# A minibinder against a bacterial SRPBCC domain-containing protein

## The starting design

The starting design is a 91-residue minibinder with three helices and a long loop after the first. Its target is a bacterial SRPBCC domain-containing protein. All structures here are model-generated, and the effects on binding are predicted from them rather than measured.

Target sequence: MSAKTTRRFFSRETEVEVDIHAAAATVWALLTDGAAYPRWTATVVSLEGKIAVGERLKLRSSLDPKRTFTLKVRVCEAQERLVWGDAMGQRTYELASSAPGVVRFRMHEKIGGPIFPLFASMIPPFDESFDRFAADLKKEAETRAHDGAPRGEPAGSA

Starting binder: NAEEIEDELEDLEEELRNLLYLMRIFLAYMAGQPPPPEPEPENPPVDAEEFLKFLAKMSSESRKKALIMMMAYFMYLQAKIARARARRARR

Structure prediction before any mutation:
Amino acid sequence: MSAKTTRRFFSRETEVEVDIHAAAATVWALLTDGAAYPRWTATVVSLEGKIAVGERLKLRSSLDPKRTFTLKVRVCEAQERLVWGDAMGQRTYELASSAPGVVRFRMHEKIGGPIFPLFASMIPPFDESFDRFAADLKKEAETRAHDGAPRGEPAGSA
Amino acid sequence: NAEEIEDELEDLEEELRNLLYLMRIFLAYMAGQPPPPEPEPENPPVDAEEFLKFLAKMSSESRKKALIMMMAYFMYLQAKIARARARRARR
């Protein structure tokens, strides 16, 4: 699986897709548990905040661990789509049924704006980080699907 | 709806703050002055030190054109914010 980047004069988009042999609910639980991200992906130093529409998240990425980004959750459609962003860019996660027991995960980010051509060369490529995230998510979700066939976490026990 | 207008305003206002911050650094550079001590925006589009290095590599003509473009965009953003605030006020 290889991320691809499309460069336009006023924007840049990076995306990756992968098939995950796990239920959409398993993948969704990983995507929406912000505090847990650093335990399964090397691409996120921390993600703080409630993942719900209108909430603000504080992200520290391994690409730039010195900076904390404040992102607003714009869409949170259970097991289908999660979108957050700021004024410069937007991150989208999508899940679609591919086959029984297989979900297609898509990750996309667009950055840009009218002064983007001035800064484009200063922003590092995202491709490797996207590949790493997708691989980490696939590995963790499939591990939980294999090992976690309802062991120790019964529904409704909370 | 009201939540959509507030989201739009929040984004536009953040973009304006970021642009103004970069314009102030740019103008200080052109004047041979250190960057202003004003607080960095929450999500600056680029690191200030990297931006200064980038400005130093540009030709004088390219810097003038870039500053004019930033000023035009600043005016555009102010107009968009004014229109969004007017829509909010009609509620």

On binder helix 1, D7, E10 and D11 form salt bridges with a basic patch on the target's strands, made of R56, K72 and R74. The binder's loop runs past target F69 and T70, then brings V46 against F119 and M122 on a target helix. From helices 2 and 3, binder F54, A66, M70 and Y73 cover a hydrophobic patch comprising target P114, I115, L118 and M122.

Each step makes one replacement in the current lead, the best design so far, and is compared with it.

## The binder's loop and helix 2

E42A, applied to the starting design, yields a binder predicted to be about equivalent. This loop glutamate forms a salt bridge with target K58 and both hydrogen-bonds to and rests on T70, whereas alanine only grazes T68. Exposed polar contacts compete with water, which may explain why these are worth so little. The starting design remains the lead.

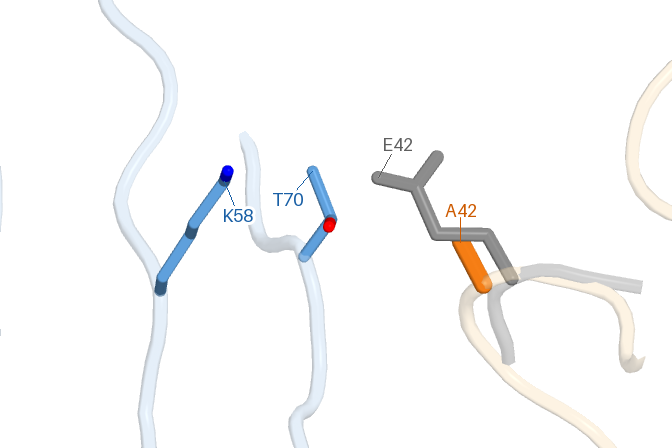
E42A near target K58 and T70, with the old side chain in gray, the new one in orange and target residues in blue. These views use one predicted model apiece and draw its polar contacts as dashes; a bond that most other predictions lack is treated as absent in the text.

V46A seems to diminish predicted affinity. Valine sits against target F119 and M122, and with alanine the model finds no reliable placement for the binder. The two lost methyl groups probably help hold the loop on this nonpolar surface, so valine stays.

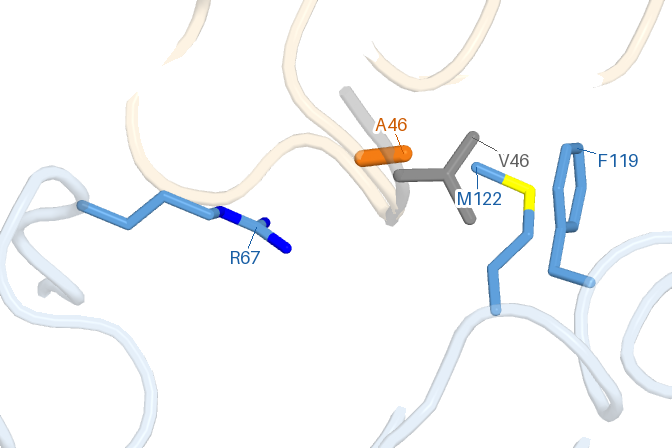
V46A with target R67, F119 and M122.

Swap in D47P and the binder is expected to bind much like the current lead. The loop aspartate makes only a glancing contact with target R67, while proline lies against it. Neither the added packing nor the lost charge appears to matter much, and the replacement is not kept.

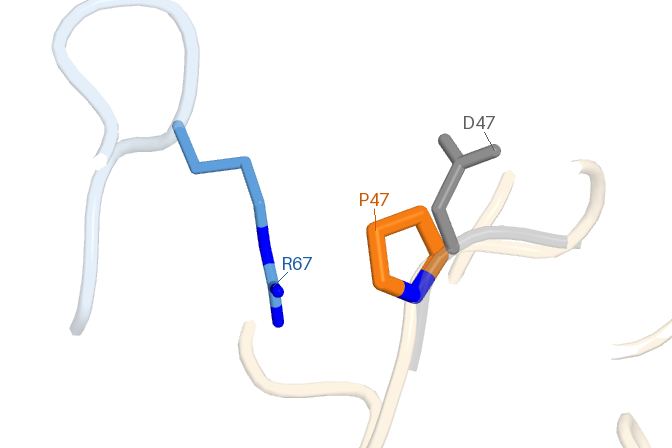
D47P beside target R67.

Carrying E42P, the binder is essentially unchanged in predicted binding. Proline gives up the links to target K58 and T70 and just brushes T68 and T70. On helix 1, E14 loses a hydrogen bond to the backbone of target A87, and E15 settles against that residue. As with alanine, the glutamate's contacts look dispensable, and the lead is unchanged.

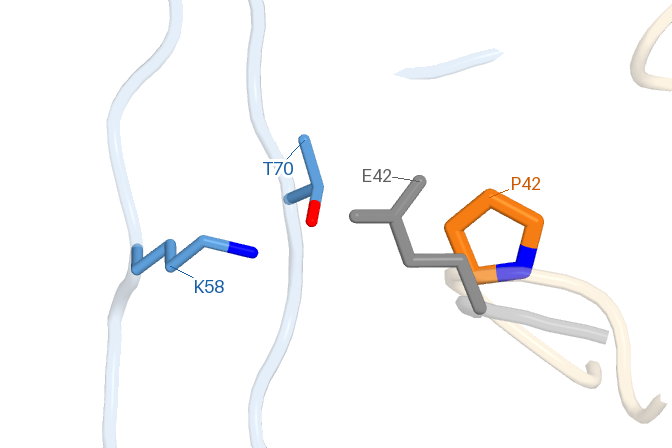
E42P with target K58 and T70.

Modeling suggests that, upon F51V, the binder loses affinity for the target. This helix 2 phenylalanine has only marginal contact with target M122, yet the valine variant cannot be docked with confidence. So light a contact does not explain the loss. The ring may support the binder's own packing, and valine is also less suited to a helix. F51 stays.

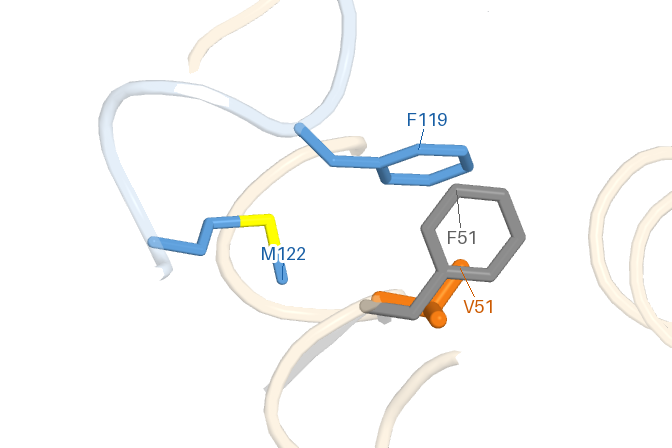
F51V, laid onto the earlier design's pose, with target F119 and M122.

## The acidic face of helix 1 and the loop's edge

Adding E14I should make little difference to binding. The helix 1 glutamate rests on target A87 and hydrogen-bonds to its backbone, but also lies near the like charge of D86. Isoleucine merely skims target R56, while binder E15 takes up contact with A87. Relief of the repulsion may offset the lost bond, and the lead stands.

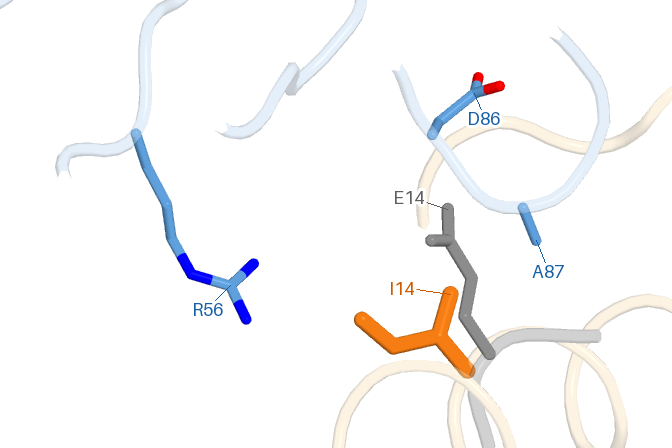
E14I among target R56, D86 and A87.

D47Y, applied to the current lead, yields a binder of about the same predicted affinity. Where aspartate hardly reaches target R67, tyrosine stacks against it and hydrogen-bonds to the backbone of target K66. With proline also neutral, this looks like a tolerant edge position where extra contacts earn little. D47 stays.

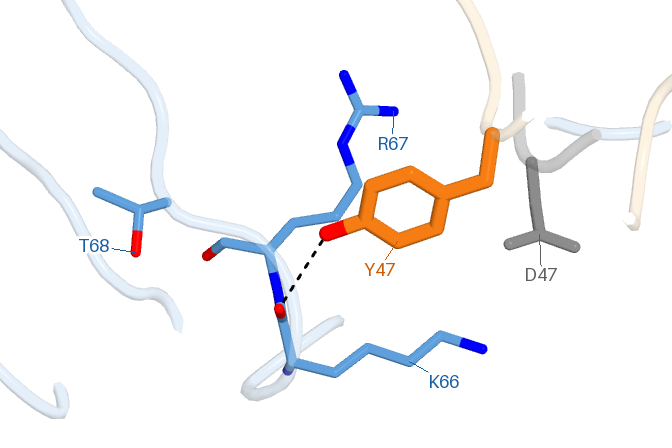
D47Y with target K66, R67 and T68.

E10D seems to leave predicted affinity intact. Although shorter by one methylene, aspartate on helix 1 keeps both salt bridges, to target R56 and K72. Those long, flexible partners can presumably adjust to either acid. The replacement is not carried forward.

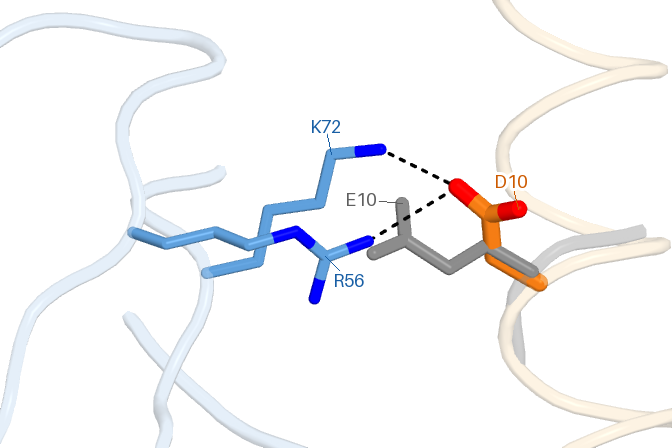
E10D with target R56 and K72.

## The hydrophobic patch and the neighboring strand

Swap in L22F and the design ends up a stronger binder in the prediction. From helix 1, leucine only just reaches target I115 and F119, whereas phenylalanine packs against F119. The larger ring plausibly fills spare room and buries more nonpolar surface. This variant becomes the current lead.

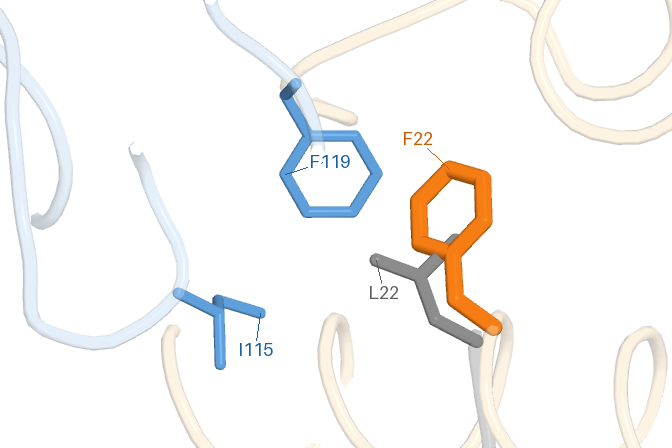
L22F with target I115 and F119.

Carrying Y73F, the binder is greatly improved in predicted binding. The helix 3 tyrosine lies on target P114 and I115, while phenylalanine lies on I115 and L118. Binder E15 also gains contact with target M88. The tyrosine hydroxyl has no evident partner on the target, so removing it probably avoids the cost of burying a polar group and lets the ring reseat. The new lead carries L22F and Y73F.

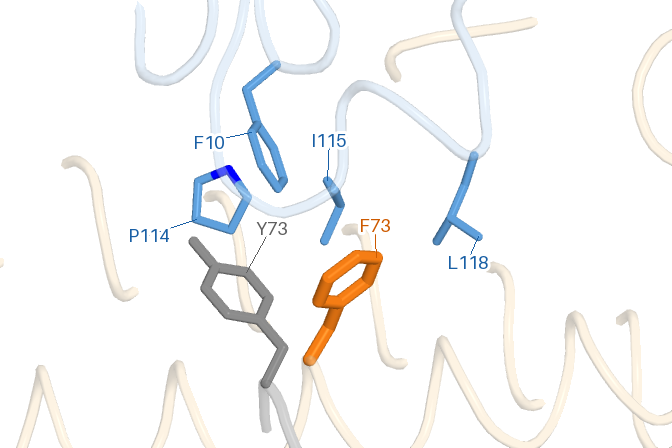
Y73F among target F10, P114, I115 and L118.

Modeling suggests that, upon N43Y, the binder loses a great deal of affinity. This loop asparagine nestles against target F69, T70 and D86, hydrogen-bonding to the T70 backbone and to D86. With tyrosine, no dependable binding arrangement emerges. The bulky ring probably cannot fit the space or reproduce the small amide's bonds. N43 stays.

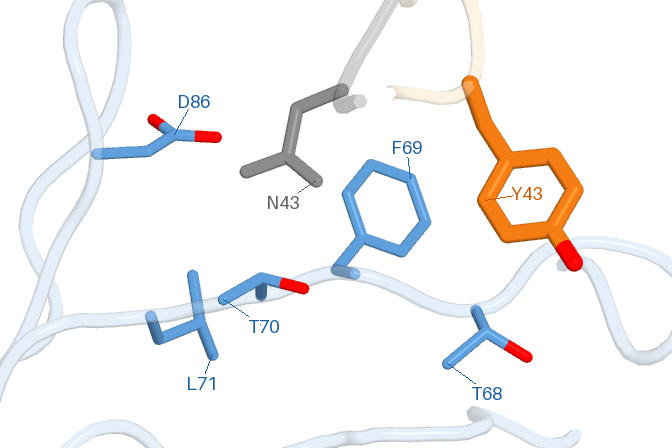
N43Y, laid onto the earlier design's pose, with target T68, F69, T70, L71 and D86.

Adding A66V should make binding tighter. In the current lead this helix 3 alanine has only slight contact with target L118, and the same is true of valine. Elsewhere, target R56 trades its salt bridge with binder E10 for one with E42. These contacts offer no clear explanation, though the added bulk might adjust how the binder's helices sit. A66V joins L22F and Y73F in the lead.

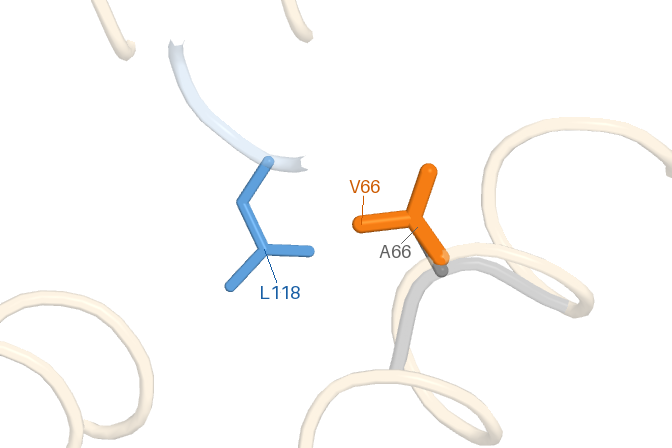
A66V beside target L118.

## The basic patch and the target's loops

D7N, applied to the current lead, yields a much looser binder in the model. The helix 1 aspartate forms a salt bridge with target K72, which asparagine scarcely contacts. Binder E10 regains its bridge to target R56, evidently without making up the loss. Since the two side chains are nearly the same size, charge is the likely requirement. D7 stays.

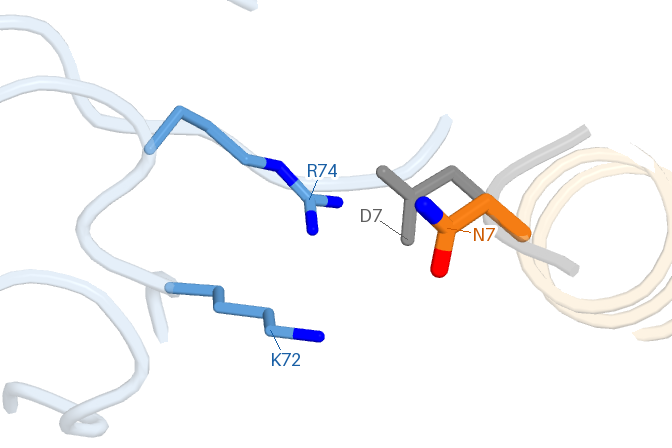
D7N with target K72 and R74.

E15S seems to diminish predicted affinity. The helix 1 glutamate lies across M88 and P114, on separate target loops, while serine makes only faint contact with A87 and I115. Glutamate forms no salt bridge to the target here, so its length may matter more than its charge. E15 is retained.

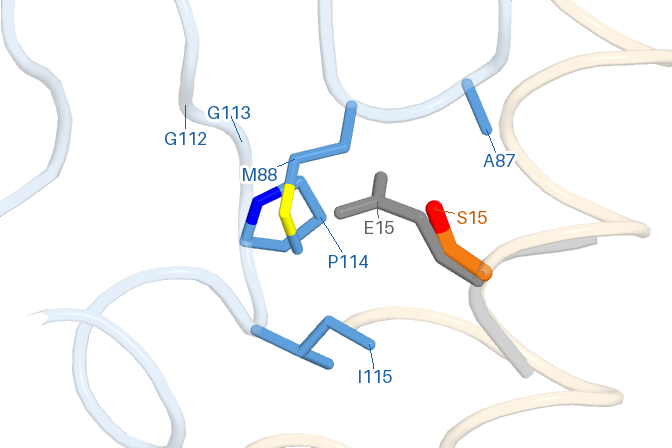
E15S with target A87, M88, G112, G113, P114 and I115.

Swap in Y76F and the design ends up a weaker binder by prediction. Both rings rest on target P114 from helix 3, so the direct contacts do not account for the difference. Binder F73 loses its contact with target F10, while binder E10 again pairs with target R56. A small shift in seating may be responsible. Removing a tyrosine hydroxyl does not repeat the gain seen at position 73, and Y76 stays.

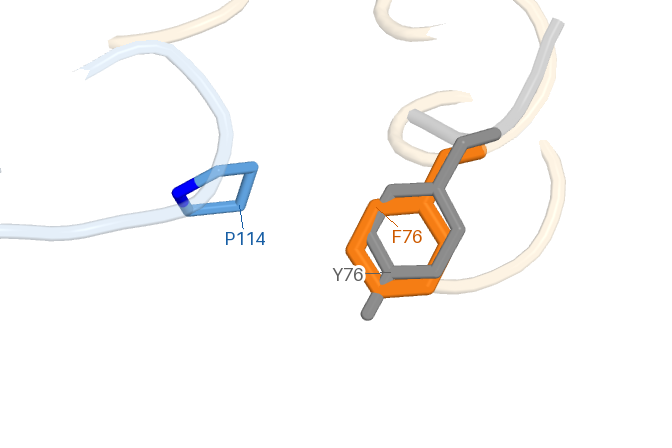
Y76F beside target P114.

## The assembled interface

The best design overall carries L22F, Y73F and A66V. It is predicted to bind far better than the starting design, and its interface is modeled with confidence.

Final binder: NAEEIEDELEDLEEELRNLLYFMRIFLAYMAGQPPPPEPEPENPPVDAEEFLKFLAKMSSESRKKVLIMMMAFFMYLQAKIARARARRARR

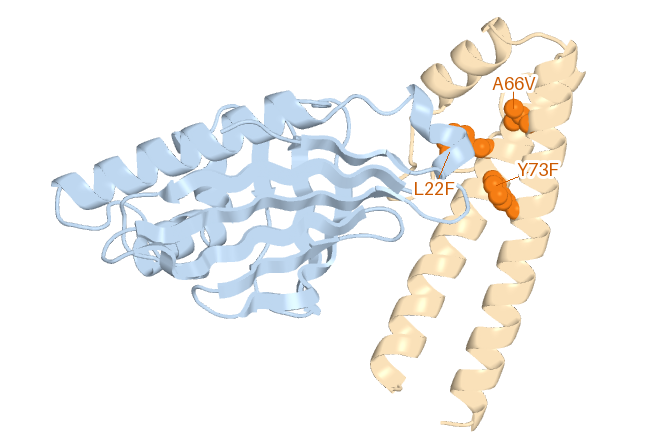
The whole final complex, with the target in pale blue, the binder in pale orange and the side chains that differ from the start as orange spheres.

## What this target wants

The predictions favor close nonpolar coverage of the target from P114 to M122. Binder position 73 does much better with phenylalanine than tyrosine, ultimately contacting target F10, I115, P117 and L118. Target F119 is best served by phenylalanine at binder position 22, alongside V46 and F51, both of which also meet M122. Valine is preferred to alanine at binder position 66, and tyrosine to phenylalanine at 76, though the reasons are unclear.

Around that patch, the predictions favor a negative charge at binder position 7 for target K72, a compact hydrogen-bonding asparagine at 43 for target T70 and D86, and a long side chain such as glutamate at 15 for target M88 and P114. Binder D11 bridges to target R74 in both the starting and final designs, but its importance is untested. Binder positions 14, 42 and 47 tolerate the replacements tried, and position 10 accepts either acid, all without predicted gain.

The changes to avoid, according to the modeling, are neutralizing D7, putting a bulky ring in place of N43, shrinking E15, V46 or F51, and removing the hydroxyl of Y76.